# Mutations in a minibinder against a bacterial 4Fe-4S ferredoxin

The surface covered on the target, a bacterial 4Fe-4S ferredoxin, ran from a cysteine-bearing loop to a helix displaying tryptophan, phenylalanine and lysine, and took in a pair of glutamates. The starting design, a three-helix minibinder of 69 residues, lay against it mainly through helices 2 and 3.

Target sequence: MSKRVICKEDVCIGCHLCEINCITAHSSYPHDIWKAFKLQKERPIARVLVEEKGETSFALSCRQCREPECVKSCLTGALRIDPVSGVVVLAQERCIGCWTCIVSCPYGAIRPSGGKRMVAAKCDLCQGIREVPACVAGCPNDALELADGREE

Starting binder sequence: QSESERMREFIEAIRSGSINAAGRAKERELAALFRRLSRELFERIRESEDPDEVISLIRQLMALHAARQ

This is the structural model for those sequences.
Amino acid sequence: MSKRVICKEDVCIGCHLCEINCITAHSSYPHDIWKAFKLQKERPIARVLVEEKGETSFALSCRQCREPECVKSCLTGALRIDPVSGVVVLAQERCIGCWTCIVSCPYGAIRPSGGKRMVAAKCDLCQGIREVPACVAGCPNDALELADGREE
Amino acid sequence: QSESERMREFIEAIRSGSINAAGRAKERELAALFRRLSRELFERIRESEDPDEVISLIRQLMALHAARQ
Repeated sequence: MSKRVICKEDVCIGCHLCEINCITAHSSYPHDIWKAFKLQKERPIARVLVEEKGETSFALSCRQCREPECVKSCLTGALRIDPVSGVVVLAQERCIGCWTCIVSCPYGAIRPSGGKRMVAAKCDLCQGIREVPACVAGCPNDALELADGREE
Repeated sequence: QSESERMREFIEAIRSGSINAAGRAKERELAALFRRLSRELFERIRESEDPDEVISLIRQLMALHAARQ
């Protein structure tokens, strides 16, 4: 069972820094926020989103579901569970932009990438980029945690 | 004692019933202010096409939340 990022809603204050750090991590300058925002020509979208409801806020990202609806609905096999890491991954080269995964995700954690190609994007736990996801490492209130499936 | 620690202690006092409703109202107002300022800064970061402005806005967003700690 793969790890996932969880948000403690009673600690989150809606600062959006997790979005800034996620954008950085998925840019051409994944370890340099200043270059990512100054030099990146087409800025990637964040795969974590801060939502506000009334007086609360939380950071929404892919829950790395055990039986992911996005994988079940994907027509091309672009979405699959990585057999080694257990992370639900999206191979953009196979994505045809039908948005079925976006509609099927019960948490709204998948979005259009926003670039010129019509492909989806989602959280990948910063696989291949960081051992601790950028959103977790950069949260000033420690509202985000990397948790595994055996939490109590 | 940092402002973030005072915030945490204030919330704990409300939950334990050690502080009145007026104190809880002020805490919610402060949190709402930080949330609104952060949203406004982030929206400007997304919309700006000027890299120097974006860098300045990110510094402001970081400073806003560093002051809370």

All structures and effects on binding described here came from computation, and none was measured. Each design was made from, and compared with, the incumbent, meaning the best design up to that point. All mutations were in the binder.

## 1. Ile45 to Asp and His65 to Met

Ile45, in helix 2, rested against target Ile20 and Phe37, and its backbone hydrogen-bonded to target Arg43. His65, in helix 3, touched target Ile13 and Cys15. Predicted affinity fell sharply with the two mutations. The binder could not be placed reliably. A carboxylate beside nonpolar side chains was a plausible cause, although the mutations were not separated.

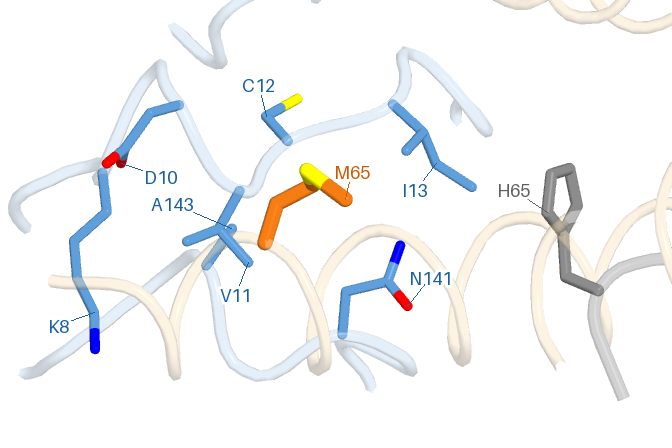
His65 to Met, overlaid on the earlier pose near target Cys12, Ile13 and Asn141, with the old side chain gray, the new one orange and target residues blue. The close-ups each come from a single predicted structure, whose polar contacts are dashed; the text counts only contacts that most of the models share.

## 2. Arg35 to Lys and Arg46 to Val

In helix 2, Arg35 lay against target Ile13, Glu52 and Thr56 and hydrogen-bonded to Ser57 and the Glu55 backbone, while binder Arg46 only grazed target Arg43. Predicted affinity was essentially unchanged, and the incumbent stayed. Lys35 kept those hydrogen bonds and the Ile13 contact, suggesting that another long, positive side chain could serve here.

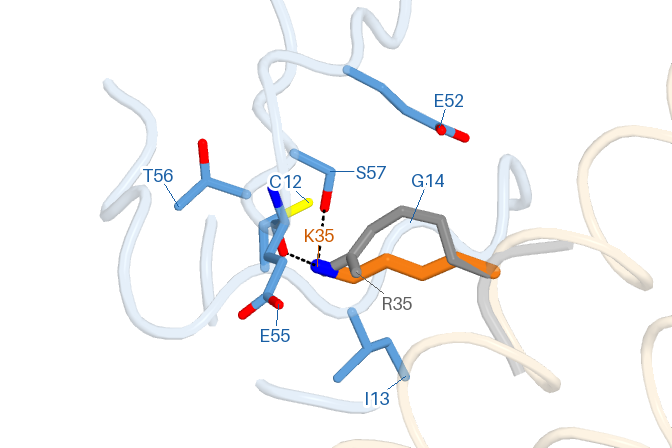
Arg35 to Lys, with target Ile13, Glu52, Glu55, Thr56 and Ser57.

## 3. Glu29 to Asp and Ala67 to Val

Neither Glu29, in helix 2, nor Ala67, in the terminal loop, had a persistent partner on the target. The design was superior by the score and became the incumbent. Neither new residue engaged the target steadily, and binder Arg28 ceased to pack against target Glu55, so the contacts did not explain the gain.

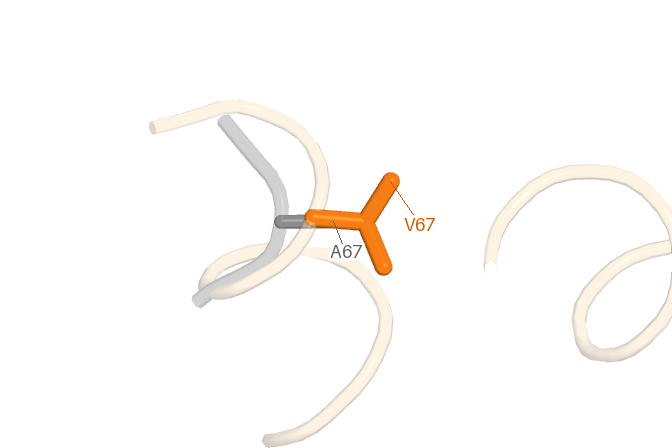
Ala67 to Val, with no target residue near enough to be drawn.

## 4. Phe10 to Tyr and Ile14 to Leu

Phe10 and Ile14 sat in helix 1 without lasting target contacts. Together, the mutations were predicted to strengthen binding, and both were carried forward. Tyr10 now met target Ile13, and Leu14 met target Val11 and Ile13. Binder Arg15 also settled against target Pro140, hydrogen-bonding to its backbone and to Asn141. The pair probably helped by bringing helix 1 into the interface and covering nonpolar loop residues.

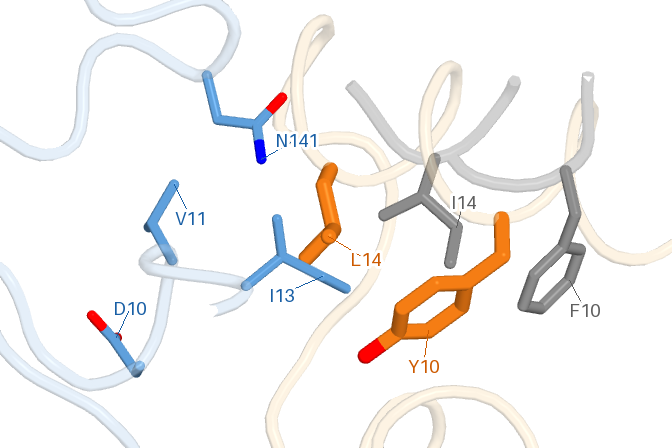
Phe10 to Tyr and Ile14 to Leu near target Val11, Ile13 and Asn141, with the old binder overlaid on the new pose.

## 5. Asn20 to Asp and Phe34 to Met

Asn20, in a loop, had no regular contact with the target, whereas Phe34, in helix 2, leaned on target Ile13. Predicted affinity was lower than the incumbent's. Neither replacement held a target contact, and binder Leu14 also left Ile13. Uncovering that hydrophobic side chain may have been the cost, though the added charge could have contributed.

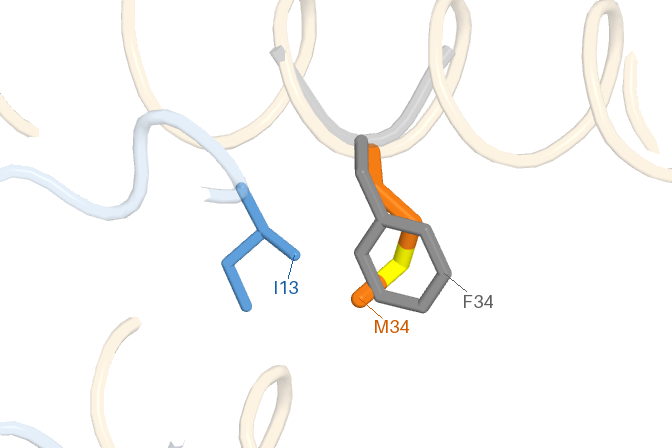
Phe34 to Met, with target Ile13.

## 6. His65 to Asn

His65 lay against target Ile13 and Cys15. This single mutation was predicted to weaken binding greatly. Asn65 retained only Cys15, while binder Leu14 and Arg15 parted from target Ile13 and Pro140, respectively. The smaller amide probably could not cover the loop as the flat imidazole ring had.

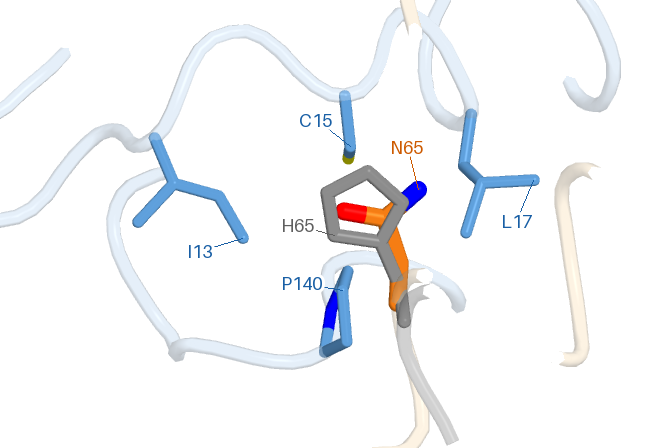
His65 to Asn, with target Ile13, Cys15, Leu17 and Pro140.

## 7. Arg15 to Thr and Ile55 to Val

Arg15 packed and hydrogen-bonded with target Pro140 and Asn141, and Ile55, in helix 3, touched target Trp34, Phe37 and Lys38. The design was expected to be a weaker binder. Thr15 only brushed the target, Val55 no longer reached Phe37, and binder Arg24 lost its salt bridge to target Asp10. Either shortened side chain could have been responsible.

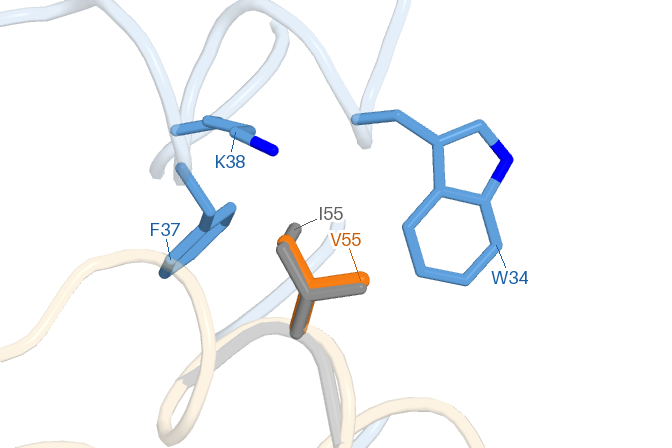
Ile55 to Val, with target Trp34, Phe37 and Lys38.

## 8. Ile58 to Glu

Ile58, in helix 3, sat against the rings of target Trp34 and Phe37. With glutamate there, predicted affinity was far lower. No dependable model of the complex emerged. The likely reason was the cost of stripping water from a carboxylate to bury it against an aromatic surface.

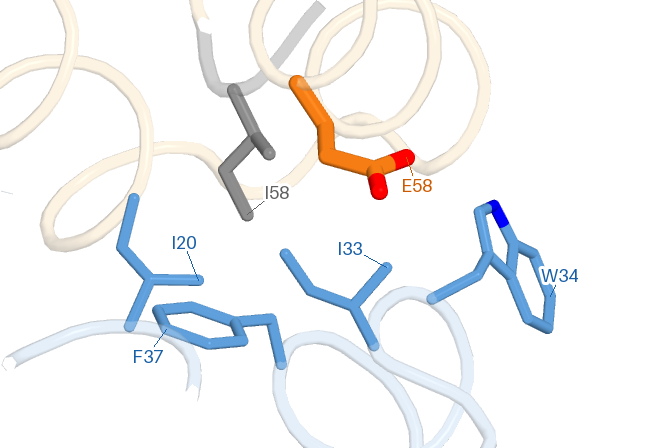
Ile58 to Glu, with target Ile20, Ile33, Trp34 and Phe37.

## 9. Leu14 to Phe and Ile58 to Met

Leu14 covered target Val11 and Ile13, and Ile58 covered target Trp34 and Phe37. This design was inferior by the score. Met58 kept both partners and added target Ile33, but Phe14 lost Val11, and binder Arg15 lost its hydrogen bonds to the target. The bulky ring may have displaced helix 1, or the flexible methionine may have been costlier to hold in place.

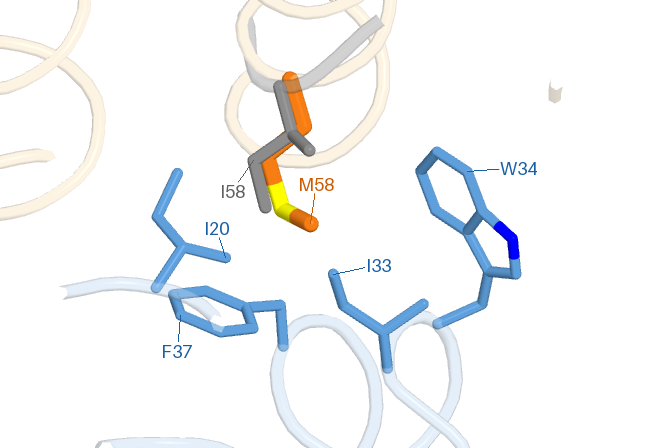
Ile58 to Met, with target Ile20, Ile33, Trp34 and Phe37.

## 10. Ser4 to Glu and Glu27 to Tyr

Ser4, in helix 1, and Glu27, in helix 2, made no sustained target contact. The design was about level with the incumbent by the score and was not adopted. The new residues likewise stayed off the target. Binder Leu14 and Arg15 left target Ile13 and Pro140, perhaps offset by backbone hydrogen bonds from binder Ser18 and Ile19 to target Asn141, and by Ile19 meeting Ile13.

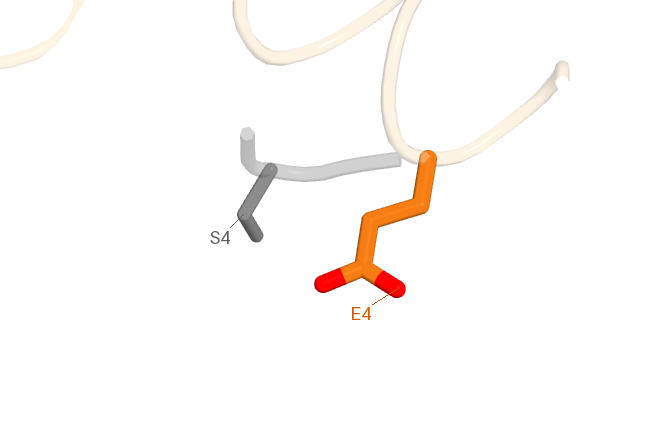
Ser4 to Glu, with the old binder overlaid on the new pose and no target residue close enough to draw.

## 11. His65 to Lys

In the incumbent, His65 still contacted target Ile13 and Cys15. Predicted affinity fell steeply on its replacement by lysine. Lys65 abandoned both for target Pro140, and contacts gained elsewhere did not compensate. Taken with the asparagine and methionine variants, this suggested that the site favored the shape of the histidine ring over polarity or length alone.

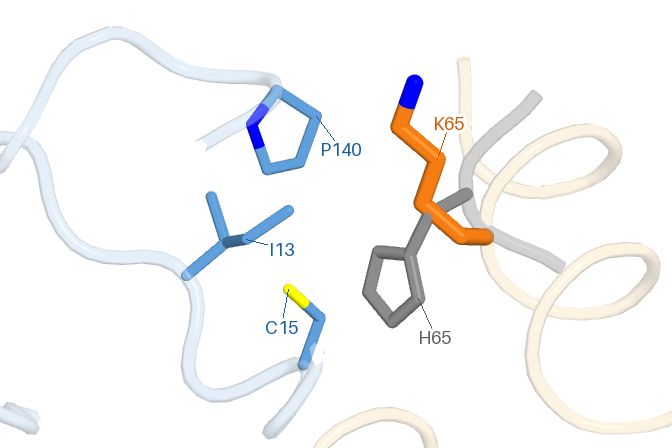
His65 to Lys, with target Ile13, Cys15 and Pro140.

## 12. Ser38 to Asn

Ser38, in helix 2, was tucked against target Cys15. The asparagine variant was expected to be a much weaker binder. Asn38 still touched Cys15, but binder Ala21 and Arg24 gained contacts with target Asp10 and Val11, as binder Leu14 and Arg15 left target Ile13 and Pro140. The larger side chain probably crowded a close approach and shifted the binder.

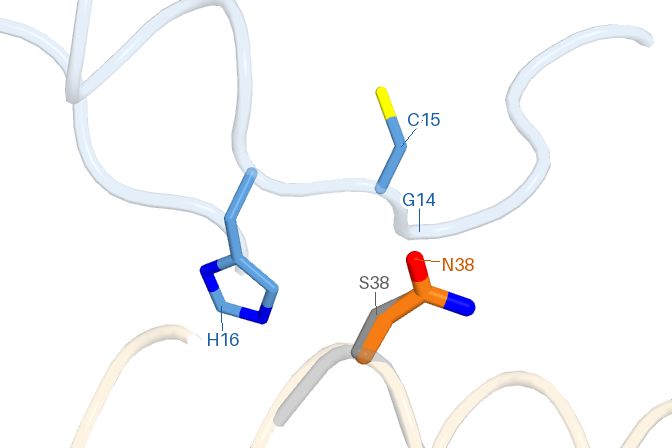
Ser38 to Asn, with target Gly14, Cys15 and His16.

## 13. Tyr10 to Met and Leu14 to Phe

Tyr10 and Leu14 shared target Ile13, and Leu14 also reached target Val11. The mutations were predicted to weaken binding. Neither new residue stayed in contact, and binder Arg15 lost its hydrogen bonds to target Pro140 and Asn141. Helix 1 appeared to need side chains of a suitable shape, since hydrophobic character was not sufficient.

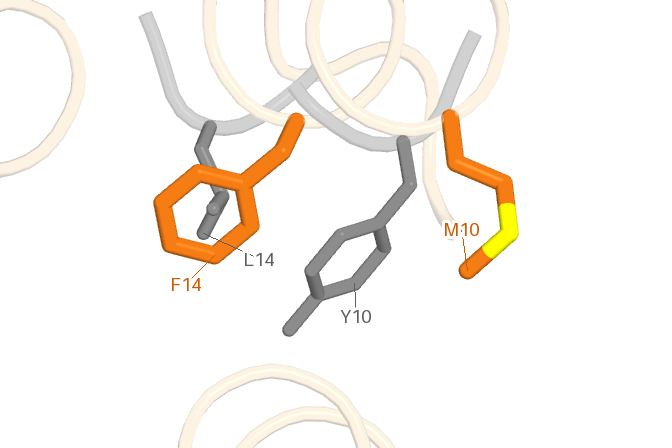
Tyr10 to Met and Leu14 to Phe, with the old binder overlaid on the new pose and no target residue within drawing range.

## 14. Pro51 to Ser and Leu61 to Trp

In helix 3, Pro51 touched target Lys38 and Leu61 touched target Leu17. The design was markedly inferior by the score. Both contacts survived, and Trp61 added target Ile20 and a hydrogen bond to the Cys15 backbone, but binder Arg15 lost its bonds to target Pro140 and Asn141. The large indole may have tilted the binder, although an effect of removing proline could not be excluded.

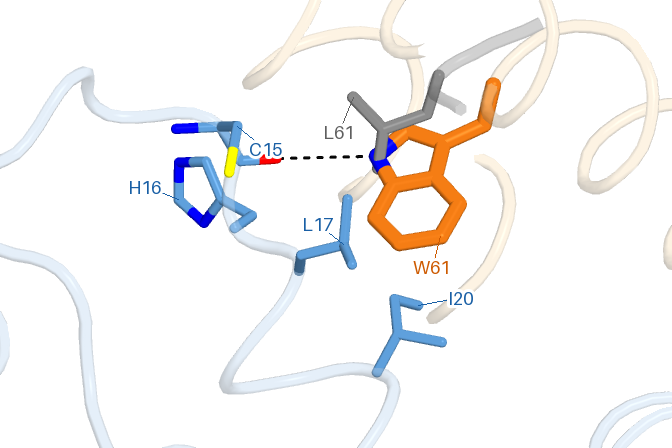
Leu61 to Trp, with target Cys15, His16, Leu17 and Ile20.

## 15. Arg39 to Pro and Phe42 to Val

In helix 2, Arg39 formed a salt bridge with target Glu52, and Phe42 spanned target His16, Glu19 and Ile20. A large fall in predicted affinity followed. The binder's placement became uncertain. Proline cannot form that salt bridge and probably distorted the helix, while valine offered much less surface than phenylalanine; either might have sufficed.

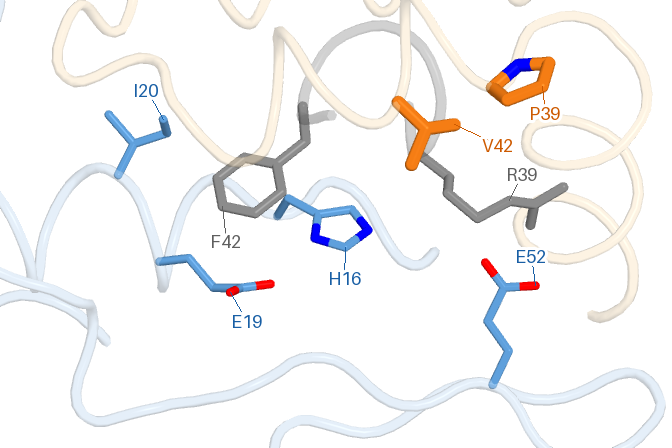
Arg39 to Pro and Phe42 to Val, overlaid on the earlier pose near target His16, Glu19, Ile20 and Glu52.

## 16. Arg28 to Asn and Arg59 to Met

Arg28, in helix 2, lay along target Glu55 in a salt bridge, and Arg59, in helix 3, rested on target Trp34. Predicted affinity was lower for the double mutant. Met59 preserved the Trp34 contact, but Asn28 scarcely reached Glu55, and binder Arg15 again lost its hydrogen bonds. The missing charge pair was a likely, though unisolated, cause.

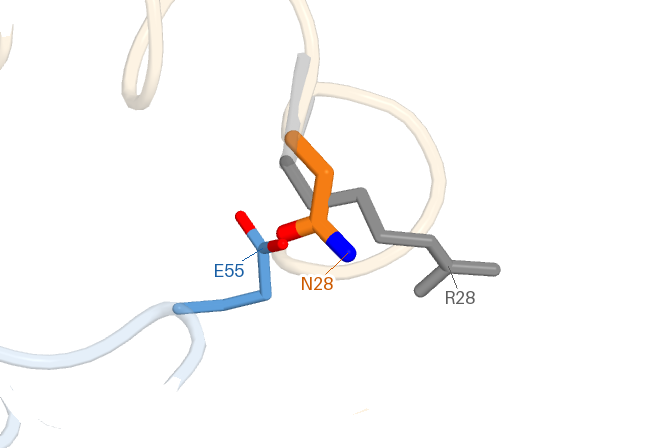
Arg28 to Asn, with target Glu55.

## 17. Ile11 to Leu

Ile11, in helix 1, made only glancing contact with target Asn141. Predicted affinity rose with leucine, and this design became the incumbent. Leu11 lightly touched target Ile13 instead. Moving the branch point away from the backbone may have suited the helix, but such faint contacts did not account for the gain.

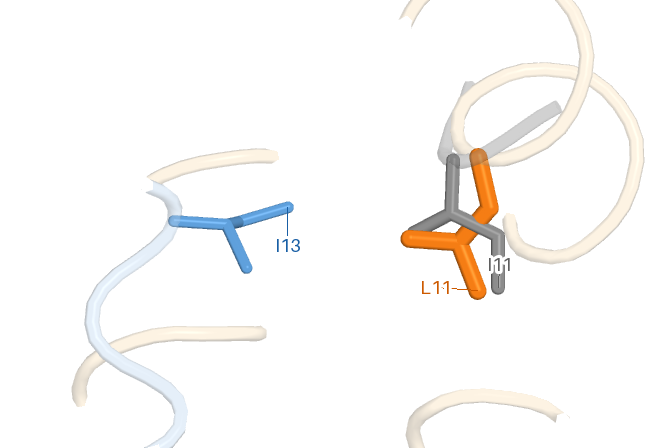
Ile11 to Leu, with target Ile13.

## The best design and what the target favored

Design 17 was the best overall and was expected to be a much stronger binder than the starting design. It carried Phe10 to Tyr, Ile11 to Leu, Ile14 to Leu, Glu29 to Asp and Ala67 to Val. Its interface was modelled with confidence, and Val67 now touched target Pro140.

Final binder sequence: QSESERMREYLEALRSGSINAAGRAKERDLAALFRRLSRELFERIRESEDPDEVISLIRQLMALHAVRQ

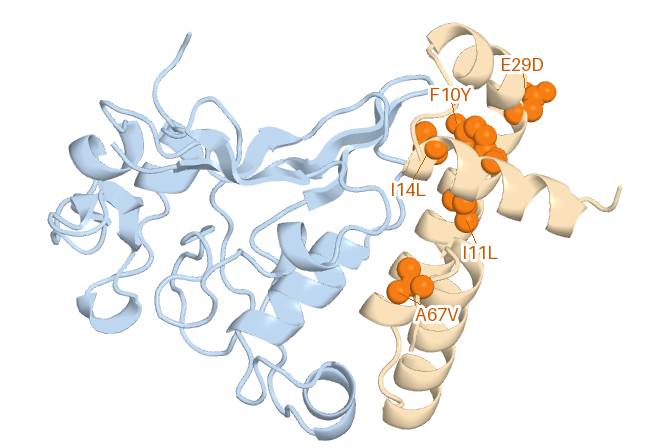
The whole final complex, with the target pale blue, the binder pale orange and side chains that differ from the start as orange spheres.

The predictions favored a close fit around the target loop from Val11 to Cys15, supplied by binder Tyr10, Leu14 and Phe34, a small serine at position 38 and histidine at 65, with leucine preferred nearby at 11. They also favored nonpolar cover for the target's helices: binder Ile55 and Ile58 on target Trp34 and Phe37, and binder Phe42, Ile45 and Leu61 over target Leu17 and Ile20. Single mutations gave the clearest evidence at positions 11, 38, 58 and 65.

Long, positive side chains carried most of the modelled polar contacts. Binder Arg24, Arg28 and Arg39 paired with target Asp10, Glu55 and Glu52, respectively, binder Arg15 hydrogen-bonded to target Pro140 and Asn141, and position 35 accepted arginine or lysine. Binder Asp52 supplied the opposite charge for target Lys38.

The predictions disfavored acidic residues against the aromatic patch, enlarging Ser38 to asparagine and every tested replacement of His65. On the less certain evidence of paired mutations, they also argued against bulky rings at positions 14 and 61, proline within helix 2, and shortening side chains that already reached the target, as at positions 15, 28, 42 and 55.